Our target is an SCP2 domain-containing protein from a Thermoplasmata archaeon. The site we care about is a mostly helical patch, where hydrophobic side chains lie beside positively charged lysines and arginines.

Here is the target: MTVEEELALLVDRFNRRAETNPAVSDELSDLERTIRLRLTDEGTYAVDLRGGRLGGLRTSATGPADITITTDVATFHGLVRKDLGPMKAIFSQKLKIEGSLDDKLLFRRLL

And here is our starting minibinder, 64 residues long: SEEEFEDQIWLNALRLAGLYHHLRKKKGYSREEARRTVARVDRRRYPGNPKLVRETLREIGKYV

Computed backbone of the complex, before any changes:
């Protein structure tokens, strides 16, 4: 499965969760964020959070972002599959999250 | 609430991860020296909240 396909699955998984749990979608409904994923061994992607949903998945993302996540393909795969915890990845220096404290909590919810 | 407490543990662990790596990579601390320093900083940050301190150290201990 390619990174782009995994990202699309992650986006769909999150949006379905938000659909079936209105409290989640309401909590995030006023939040607008651009989230950049930088993969050191592939490329850069971005998605937007708006209205409690993820969308606008794109490649070669170079604009400003509110949250930047830096990792590699293998680590990203493990995070998406839940075979690797985000805190373990951070302590192993395989994952870096740049953003506000609230944005770091948001990252935890995106997985 | 319990969810807010879990969020506090997570954010505290993230902050201490940054300190741990700084000590190991930039200051040349051994693993044990970095762990002791992180534990001391955690205790000083939240002197009136021993449960948060303890749970944060438990979380960090899984990884360092």
């Amino acid at each position: 499965m390619t990174v782009e396909e995994e990202l699309a699955l992650l986006v769909d998984r999150f949006n379905r969760r938000a659909e079936t749990n209105p409290a989640v979608s309401d909590e995030l409904s006023d939040l607008e964020r651009t989230i950049r994923l930088r993969l050191t061994d592939e490329g850069t992607y971005a998605v937007d959070l708006r209205g409690g949903r993820l969308g606008g998945l794109r490649t070669s993302a170079t604009g400003p972002a509110d949250i930047t996540i830096t990792t590699d393909v293998a680590t990203f795969h493990g995070l998406v599959r839940k075979d690797l915890g985000p805190m373990k990845a951070i302590f192993s220096q395989k994952l870096k999250i740049e953003g506000s404290l609230d944005d770091k909590l948001l990252f935890r919810r995106l997985l | 609430s319990e969810e807010e407490f879990e969020d506090q543990i997570w954010l505290n662990a993230l902050r201490l991860a940054g300190l741990y790596h700084h000590l190991r990579k930039k200051k040349g601390y051994s693993r044990e020296e970095a762990r002791r320093t992180v534990a001391r900083v955690d205790r000083r940050r939240y002197p009136g909240n021993p449960k948060l301190v303890r749970e944060t150290l438990r979380e960090i201990g899984k990884y360092v």

The binder's first helix lies across the site, from the target's Arg108 and Arg109, past Leu105 and Met87, to Phe91 and Gln93. Its third helix also closes in on Phe91. All the structures and binding changes we discuss come from a computational model judging predicted interfaces, and none is measured. Each design is made from the best sequence so far, which we call the parent sequence.

We begin with p.Asp7Trp. In the binder's first helix, Asp7 rests against the target's Leu105 and forms salt bridges with Arg108 and Arg109. The binder bearing this change is predicted to engage the target less tightly than the parent sequence does. The model cannot place it reliably, but a plausible reason is that a bulky, neutral ring cannot replace an acid beside those arginines.

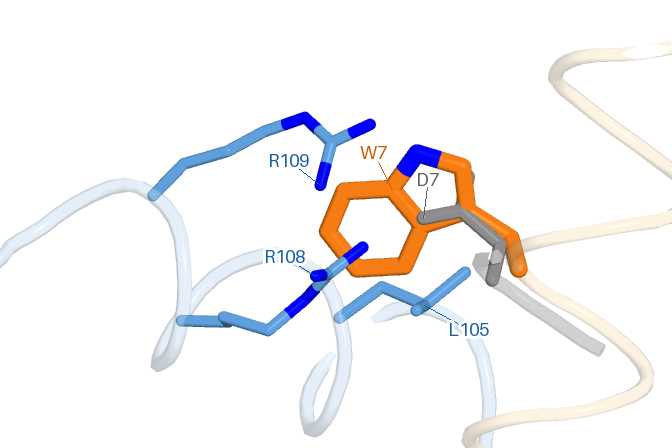
Here p.Asp7Trp is laid onto the parent's pose, with the old side chain gray, the new one orange, and target residues Leu105, Arg108 and Arg109 blue. Only one of the repeated predictions is pictured each time, with dashes for its possible hydrogen bonds; some don't hold up in repeat predictions, and the text doesn't count them.

Further along that helix comes p.His21Asn. His21 hydrogen-bonds to the backbone of the target's Ile90 and Phe91, and leans on Phe91 and Gln93. The predicted effect on affinity is beneficial, and this becomes the parent sequence. Asn21 keeps the bond to Ile90 and the contact with Gln93. The binder's Lys25 now reaches Gln93 too, while its Leu14 leaves the target's Met87. Perhaps a compact amide fits this edge better while still serving the backbone.

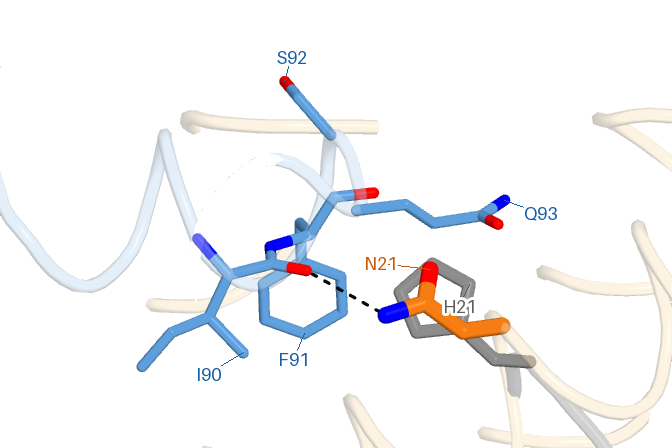
We see p.His21Asn beside target residues Ile90, Phe91, Ser92 and Gln93.

Now consider p.Trp10Gly. Trp10, in the first helix, nestles among the target's Met87, Lys104, Leu105 and Arg108. This variant, set against the parent sequence, is computed to be a far weaker binder. No dependable bound arrangement emerges. Glycine has no side chain, so we can infer that the ring's broad packing surface is badly missed.

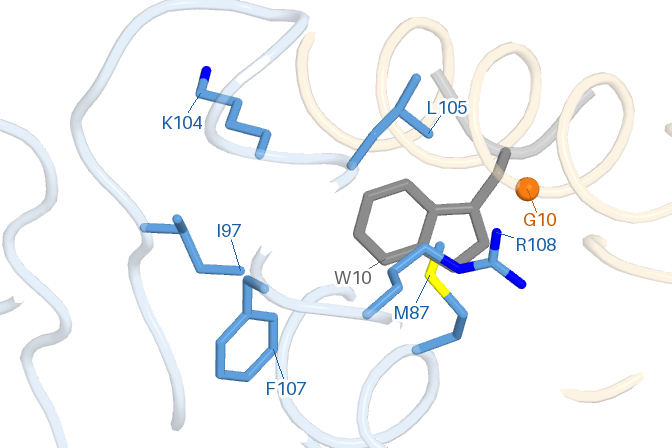
This is p.Trp10Gly among target residues Met87, Ile97, Lys104, Leu105, Phe107 and Arg108.

One helical turn away is p.Ala13Gly, where the alanine's methyl group sits against the target's Met87. Applied to this binder, the change is predicted to be detrimental to binding. Gly13 only grazes Met87 and Phe91. The binder's Trp10 trades packing against the target's Lys104 for Pro86 and Ile90, and its Glu6 pairs with Arg108. In this sequence, those gains may not repay the lost methyl contact.

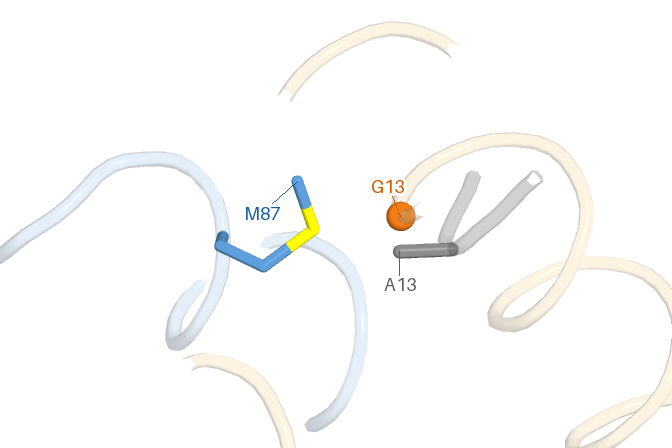
Here p.Ala13Gly appears with the target's Met87.

The next design combines p.Ala13Gly, p.Lys25Glu and p.Tyr63Val. Ala13 meets the target's Met87, Lys25 meets Gln93, and Tyr63, in the binder's third helix, covers Met87, Lys88 and Phe91. Following these changes, predicted binding is reduced. Glu25 hydrogen-bonds to Gln93, but Val63 loses Met87, Gly13 hardly reaches it, and the binder's Asn21 gives up its bond to Ile90. Thinner packing around Met87 could be responsible, though we cannot apportion the blame.

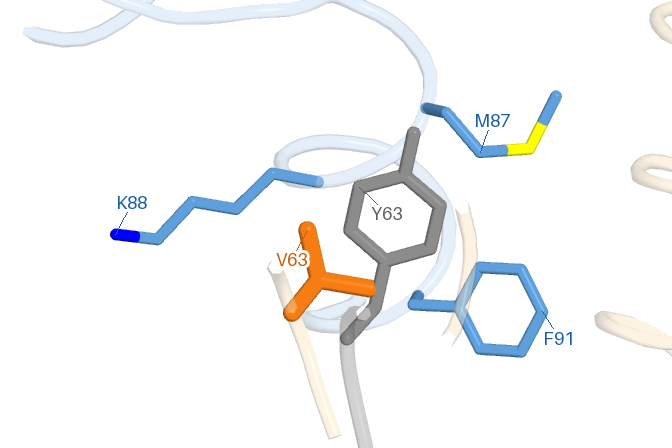
The view shows p.Tyr63Val with target residues Met87, Lys88 and Phe91.

Back in the first helix, we try p.Leu11Ala. Leu11 lies against the target's Leu101 and Leu105. With this change, modelled binding weakens. Ala11 still touches both leucines, so the identity of its partners does not explain the result. Presumably the shorter side chain buries less of their hydrophobic surface.

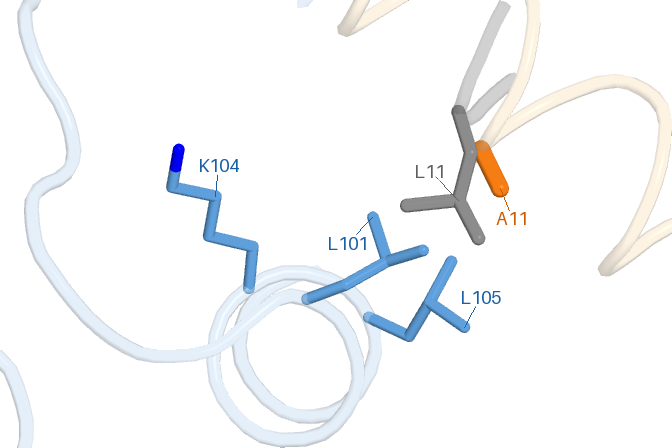
We see p.Leu11Ala near target residues Leu101, Lys104 and Leu105.

What about p.Ala13Gly with p.Tyr63Val? Both original residues touch the target's Met87, and the tyrosine also touches Lys88 and Phe91. The binder bearing this pair is expected to hold the target less tightly than the parent sequence does. Val63 retains Lys88 and Phe91, but neither new residue packs firmly against Met87. Since the glycine alone is already unfavorable in this parent, we learn little about the valine.

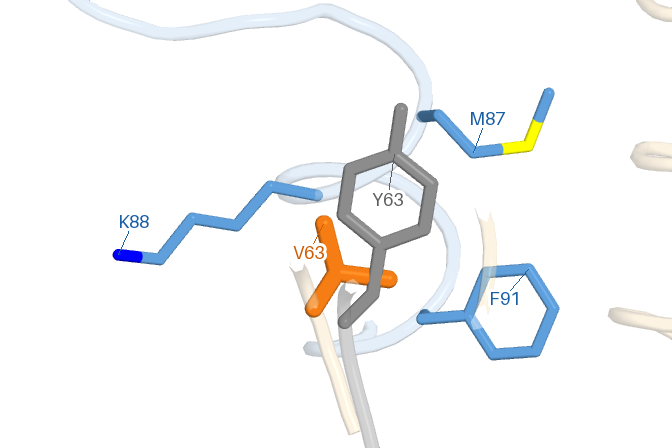
From this pair, p.Tyr63Val is drawn with target residues Met87, Lys88 and Phe91.

We turn to p.Ile60Leu in the third helix, where Ile60 presses on the target's Phe91. The computed effect on affinity is strongly detrimental. The model finds no convincing complex, so we have no new contacts to inspect. Leucine is the same size as isoleucine but branches further from the backbone, which suggests that shape matters here, either against Phe91 or within the binder.

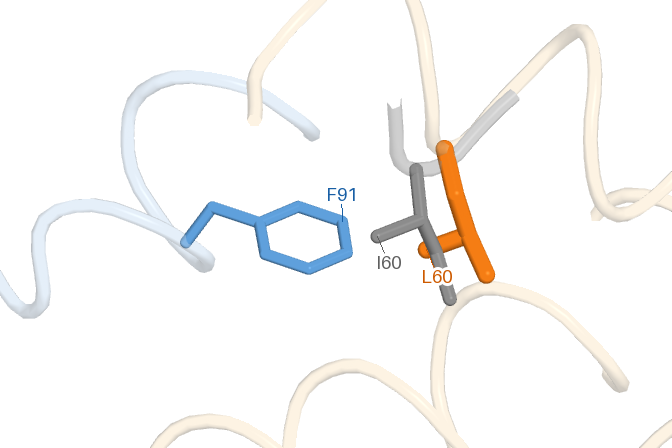
Here p.Ile60Leu is shown with the target's Phe91.

Another pairing is p.Ala13Gly with p.Lys25Glu, at positions that contact the target's Met87 and Gln93 respectively. Set against the parent sequence, this variant is predicted to be a weaker binder. Glu25 makes a hydrogen bond to Gln93, while Gly13 merely brushes Met87 and Phe91. That bond apparently does not offset the glycine's cost in this setting.

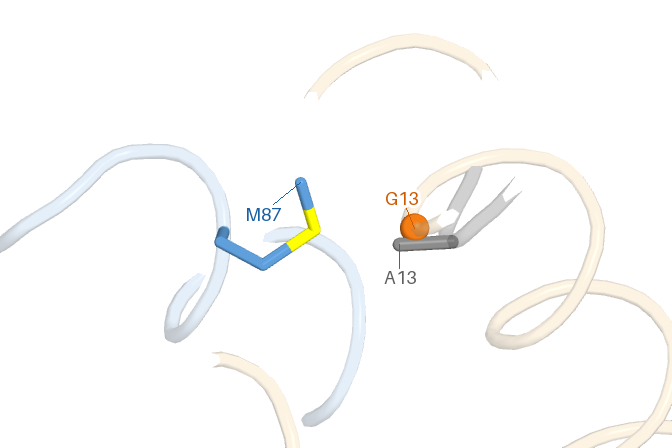
The close-up shows p.Ala13Gly next to the target's Met87.

Now take p.Trp10Leu, p.Ala17Trp and p.Ile60Met together. Trp10 contacts the target's Met87, Lys104, Leu105 and Arg108, while Ala17 and Ile60 approach Phe91 from the binder's first and third helices. Applied to this binder, the set is predicted to be highly detrimental to binding. There is no trustworthy structure to read. Leucine may leave a gap, and the other replacements may fit poorly around Phe91, but we cannot separate their effects.

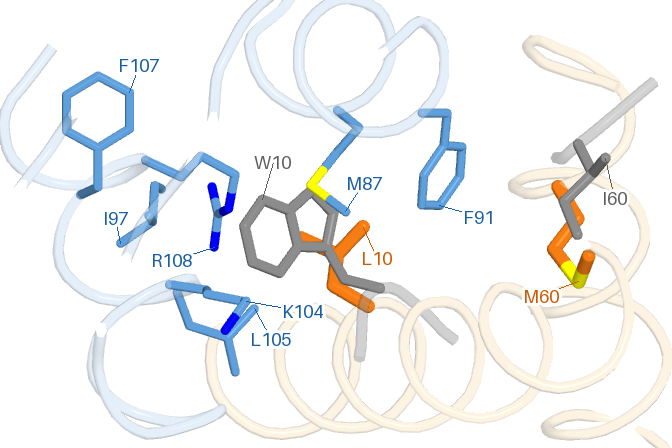
We see p.Trp10Leu and p.Ile60Met with target residues including Met87, Phe91, Leu105 and Arg108.

Our next design carries p.Asp7Val, p.Tyr20Phe and p.Ile60Leu. In the parent sequence, Asp7 touches the target's Leu105 and pairs with Arg108, while Tyr20, in the first helix, joins Ile60 against Phe91. Following these changes, computed binding is sharply reduced. The binder's placement is uncertain. The leucine, very damaging alone, could suffice to explain this, and losing the acid may add to it. Tyr20's hydroxyl cannot be judged separately.

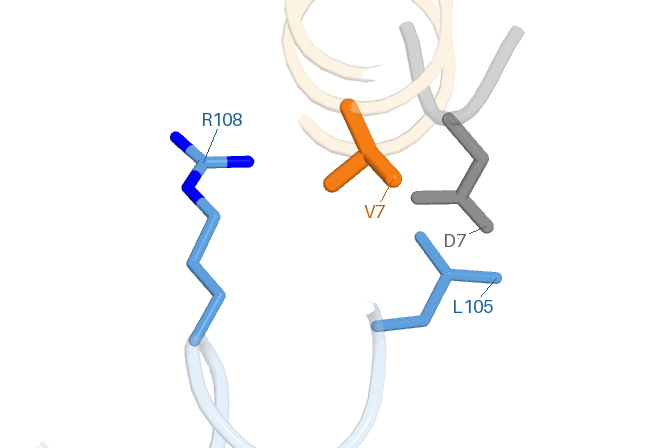
This is p.Asp7Val beside target residues Leu105 and Arg108.

Then we have p.Lys25Glu, p.Tyr63Val and p.Val64Ile. Lys25 touches the target's Gln93, Tyr63 touches Met87, Lys88 and Phe91, and Val64, at the binder's tail, touches Phe91. With these changes, predicted binding improves, and all three enter the parent sequence. Each new residue keeps its predecessor's partners, and the binder's Trp10 exchanges packing against Lys104 for Pro86, Ile90 and Ile97. The branched valine and isoleucine may fit more snugly around Phe91, though no single change can take the credit.

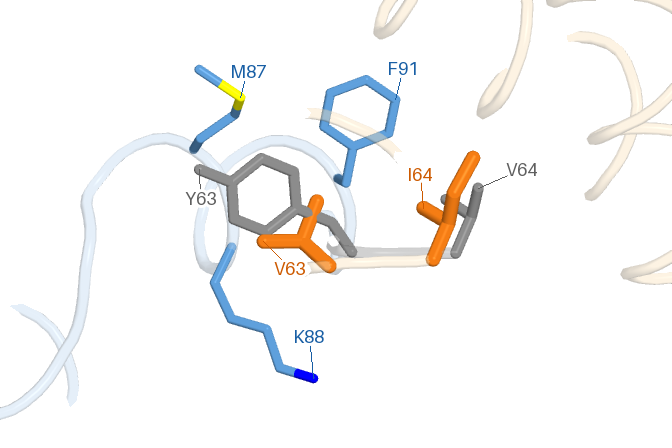
Here p.Tyr63Val and p.Val64Ile appear with target residues Met87, Lys88 and Phe91.

On this parent we try p.Ala13Gly with p.Asp42Phe. Ala13 still rests on the target's Met87, while Asp42, in the binder's second helix, has no lasting contact with the target. The predicted effect on affinity is beneficial, so both changes are carried forward. Gly13 only skims Met87 and Phe91, and Phe42 finds no consistent partner on the target. The binder's Asn21 moves its backbone hydrogen bond from Ile90 to Phe91, and Trp10 lets go of Ile90. These contacts do not explain the gain. Phe42 might alter the binder's own packing, or the changes just inherited might make glycine easier to accommodate.

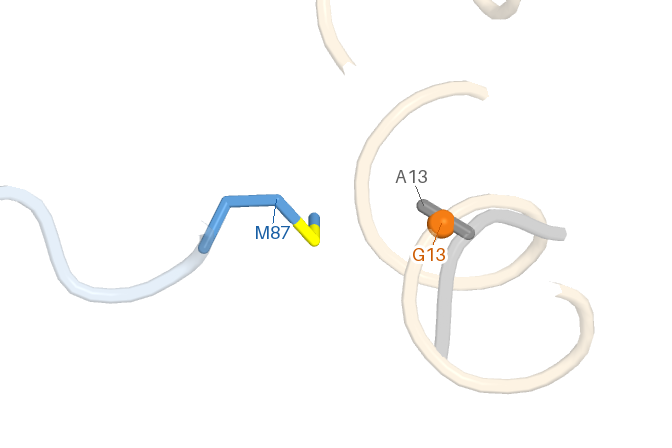
From this design, p.Ala13Gly is drawn with the target's Met87.

Next come p.Glu6Asp and p.Trp10Ile, both in the first helix. Glu6 just brushes the target's Arg108. Trp10 now lies among Pro86, Met87, Ile97, Leu105, Phe107 and Arg108, and hydrogen-bonds to the backbone of Lys104. The binder bearing these changes is predicted to engage the target far less tightly than the parent sequence does. Ile10 retains only Pro86, Phe107 and Arg108, and Asp6 remains marginal. Contacts appear elsewhere, including the binder's Leu14 against the target's Ile97, but they probably cannot make up for the missing ring.

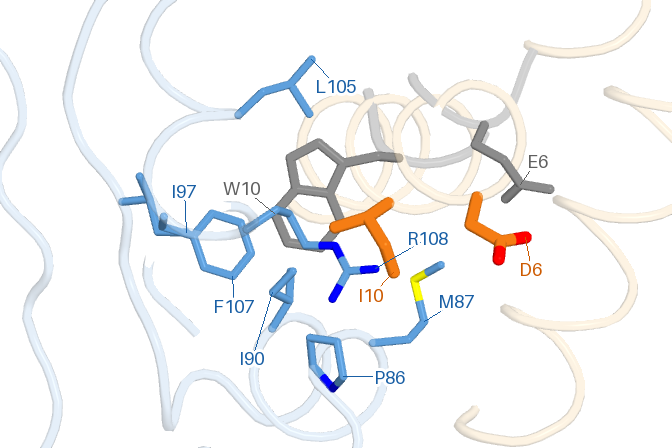
We see p.Trp10Ile and p.Glu6Asp with target residues including Pro86, Met87, Ile97, Phe107 and Arg108.

Consider also p.Trp10Phe, which replaces that same tryptophan, with its hydrophobic neighbors and its bond to the target's Lys104. Set against the parent sequence, this variant is computed to be a weaker binder. Phe10 keeps just Met87 and Arg108, and the binder's Asn21 loses its bond to Phe91. Being aromatic seems insufficient, since phenylalanine is smaller and lacks the ring NH that lets tryptophan donate a hydrogen bond.

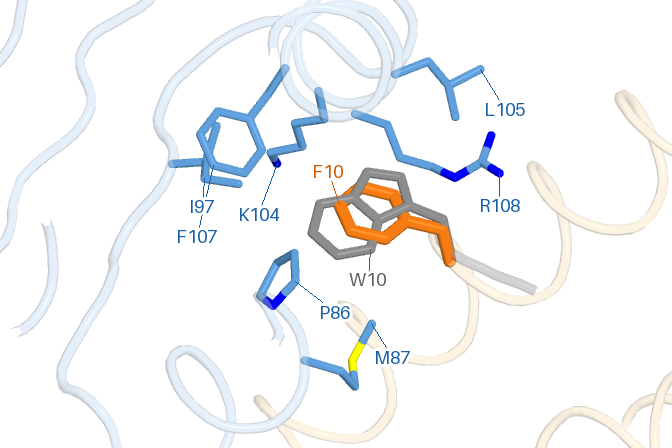
This is p.Trp10Phe among target residues Pro86, Met87, Ile97, Lys104, Leu105, Phe107 and Arg108.

Now take p.Leu16Phe with p.Tyr20Met, in the first helix. Leu16 scarcely reaches the target's Phe91, whereas Tyr20 sits against it. With this pair, modelled binding weakens greatly. The model settles on no reliable arrangement. Added bulk at position 16 or the lost ring at position 20 could disturb the fit around Phe91, and we cannot tell which.

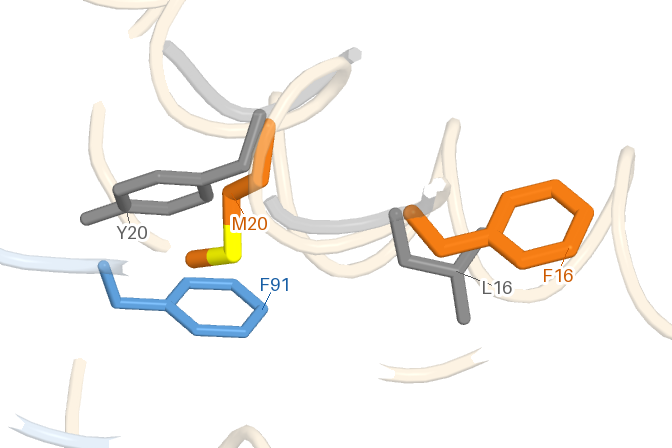
Here p.Tyr20Met and p.Leu16Phe are laid onto the parent's pose beside the target's Phe91.

The best design overall therefore carries p.Ala13Gly, p.His21Asn, p.Lys25Glu, p.Asp42Phe, p.Tyr63Val and p.Val64Ile. It is predicted to bind far better than the starting design, and its interface is modelled with confidence.

Its sequence is: SEEEFEDQIWLNGLRLAGLYNHLREKKGYSREEARRTVARVFRRRYPGNPKLVRETLREIGKVI

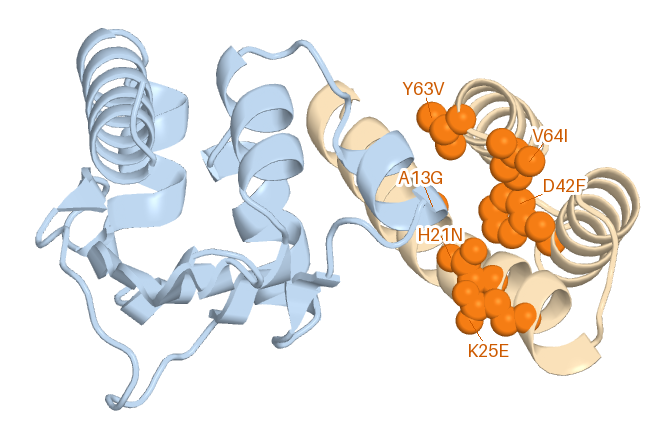
The whole final complex shows the target in pale blue and the binder in pale orange, with side chains that differ from the start as orange spheres.

So what does this target want from a binder? The predictions favor tryptophan at binder position 10, where it combines broad hydrophobic packing with a backbone hydrogen bond, and leucine at 11 against the target's Leu101 and Leu105. They favor an acid at 7 facing the target's Arg108 and Arg109, which the binder's Glu3 also engages.

Around the target's Phe91, the favored binder offers a small Ala17, an aromatic Tyr20 and a branched Ile60, with Asn21 bonding to the target's backbone. Glu25, Val63 and Ile64 are supported only as a group. Gly13 is favored only alongside that group and Phe42, so it should not be copied on its own.

The predictions argue against shrinking binder positions 10 or 11, replacing the acid at 7 with a hydrophobic residue, or reshaping position 60, even with something as similar as leucine.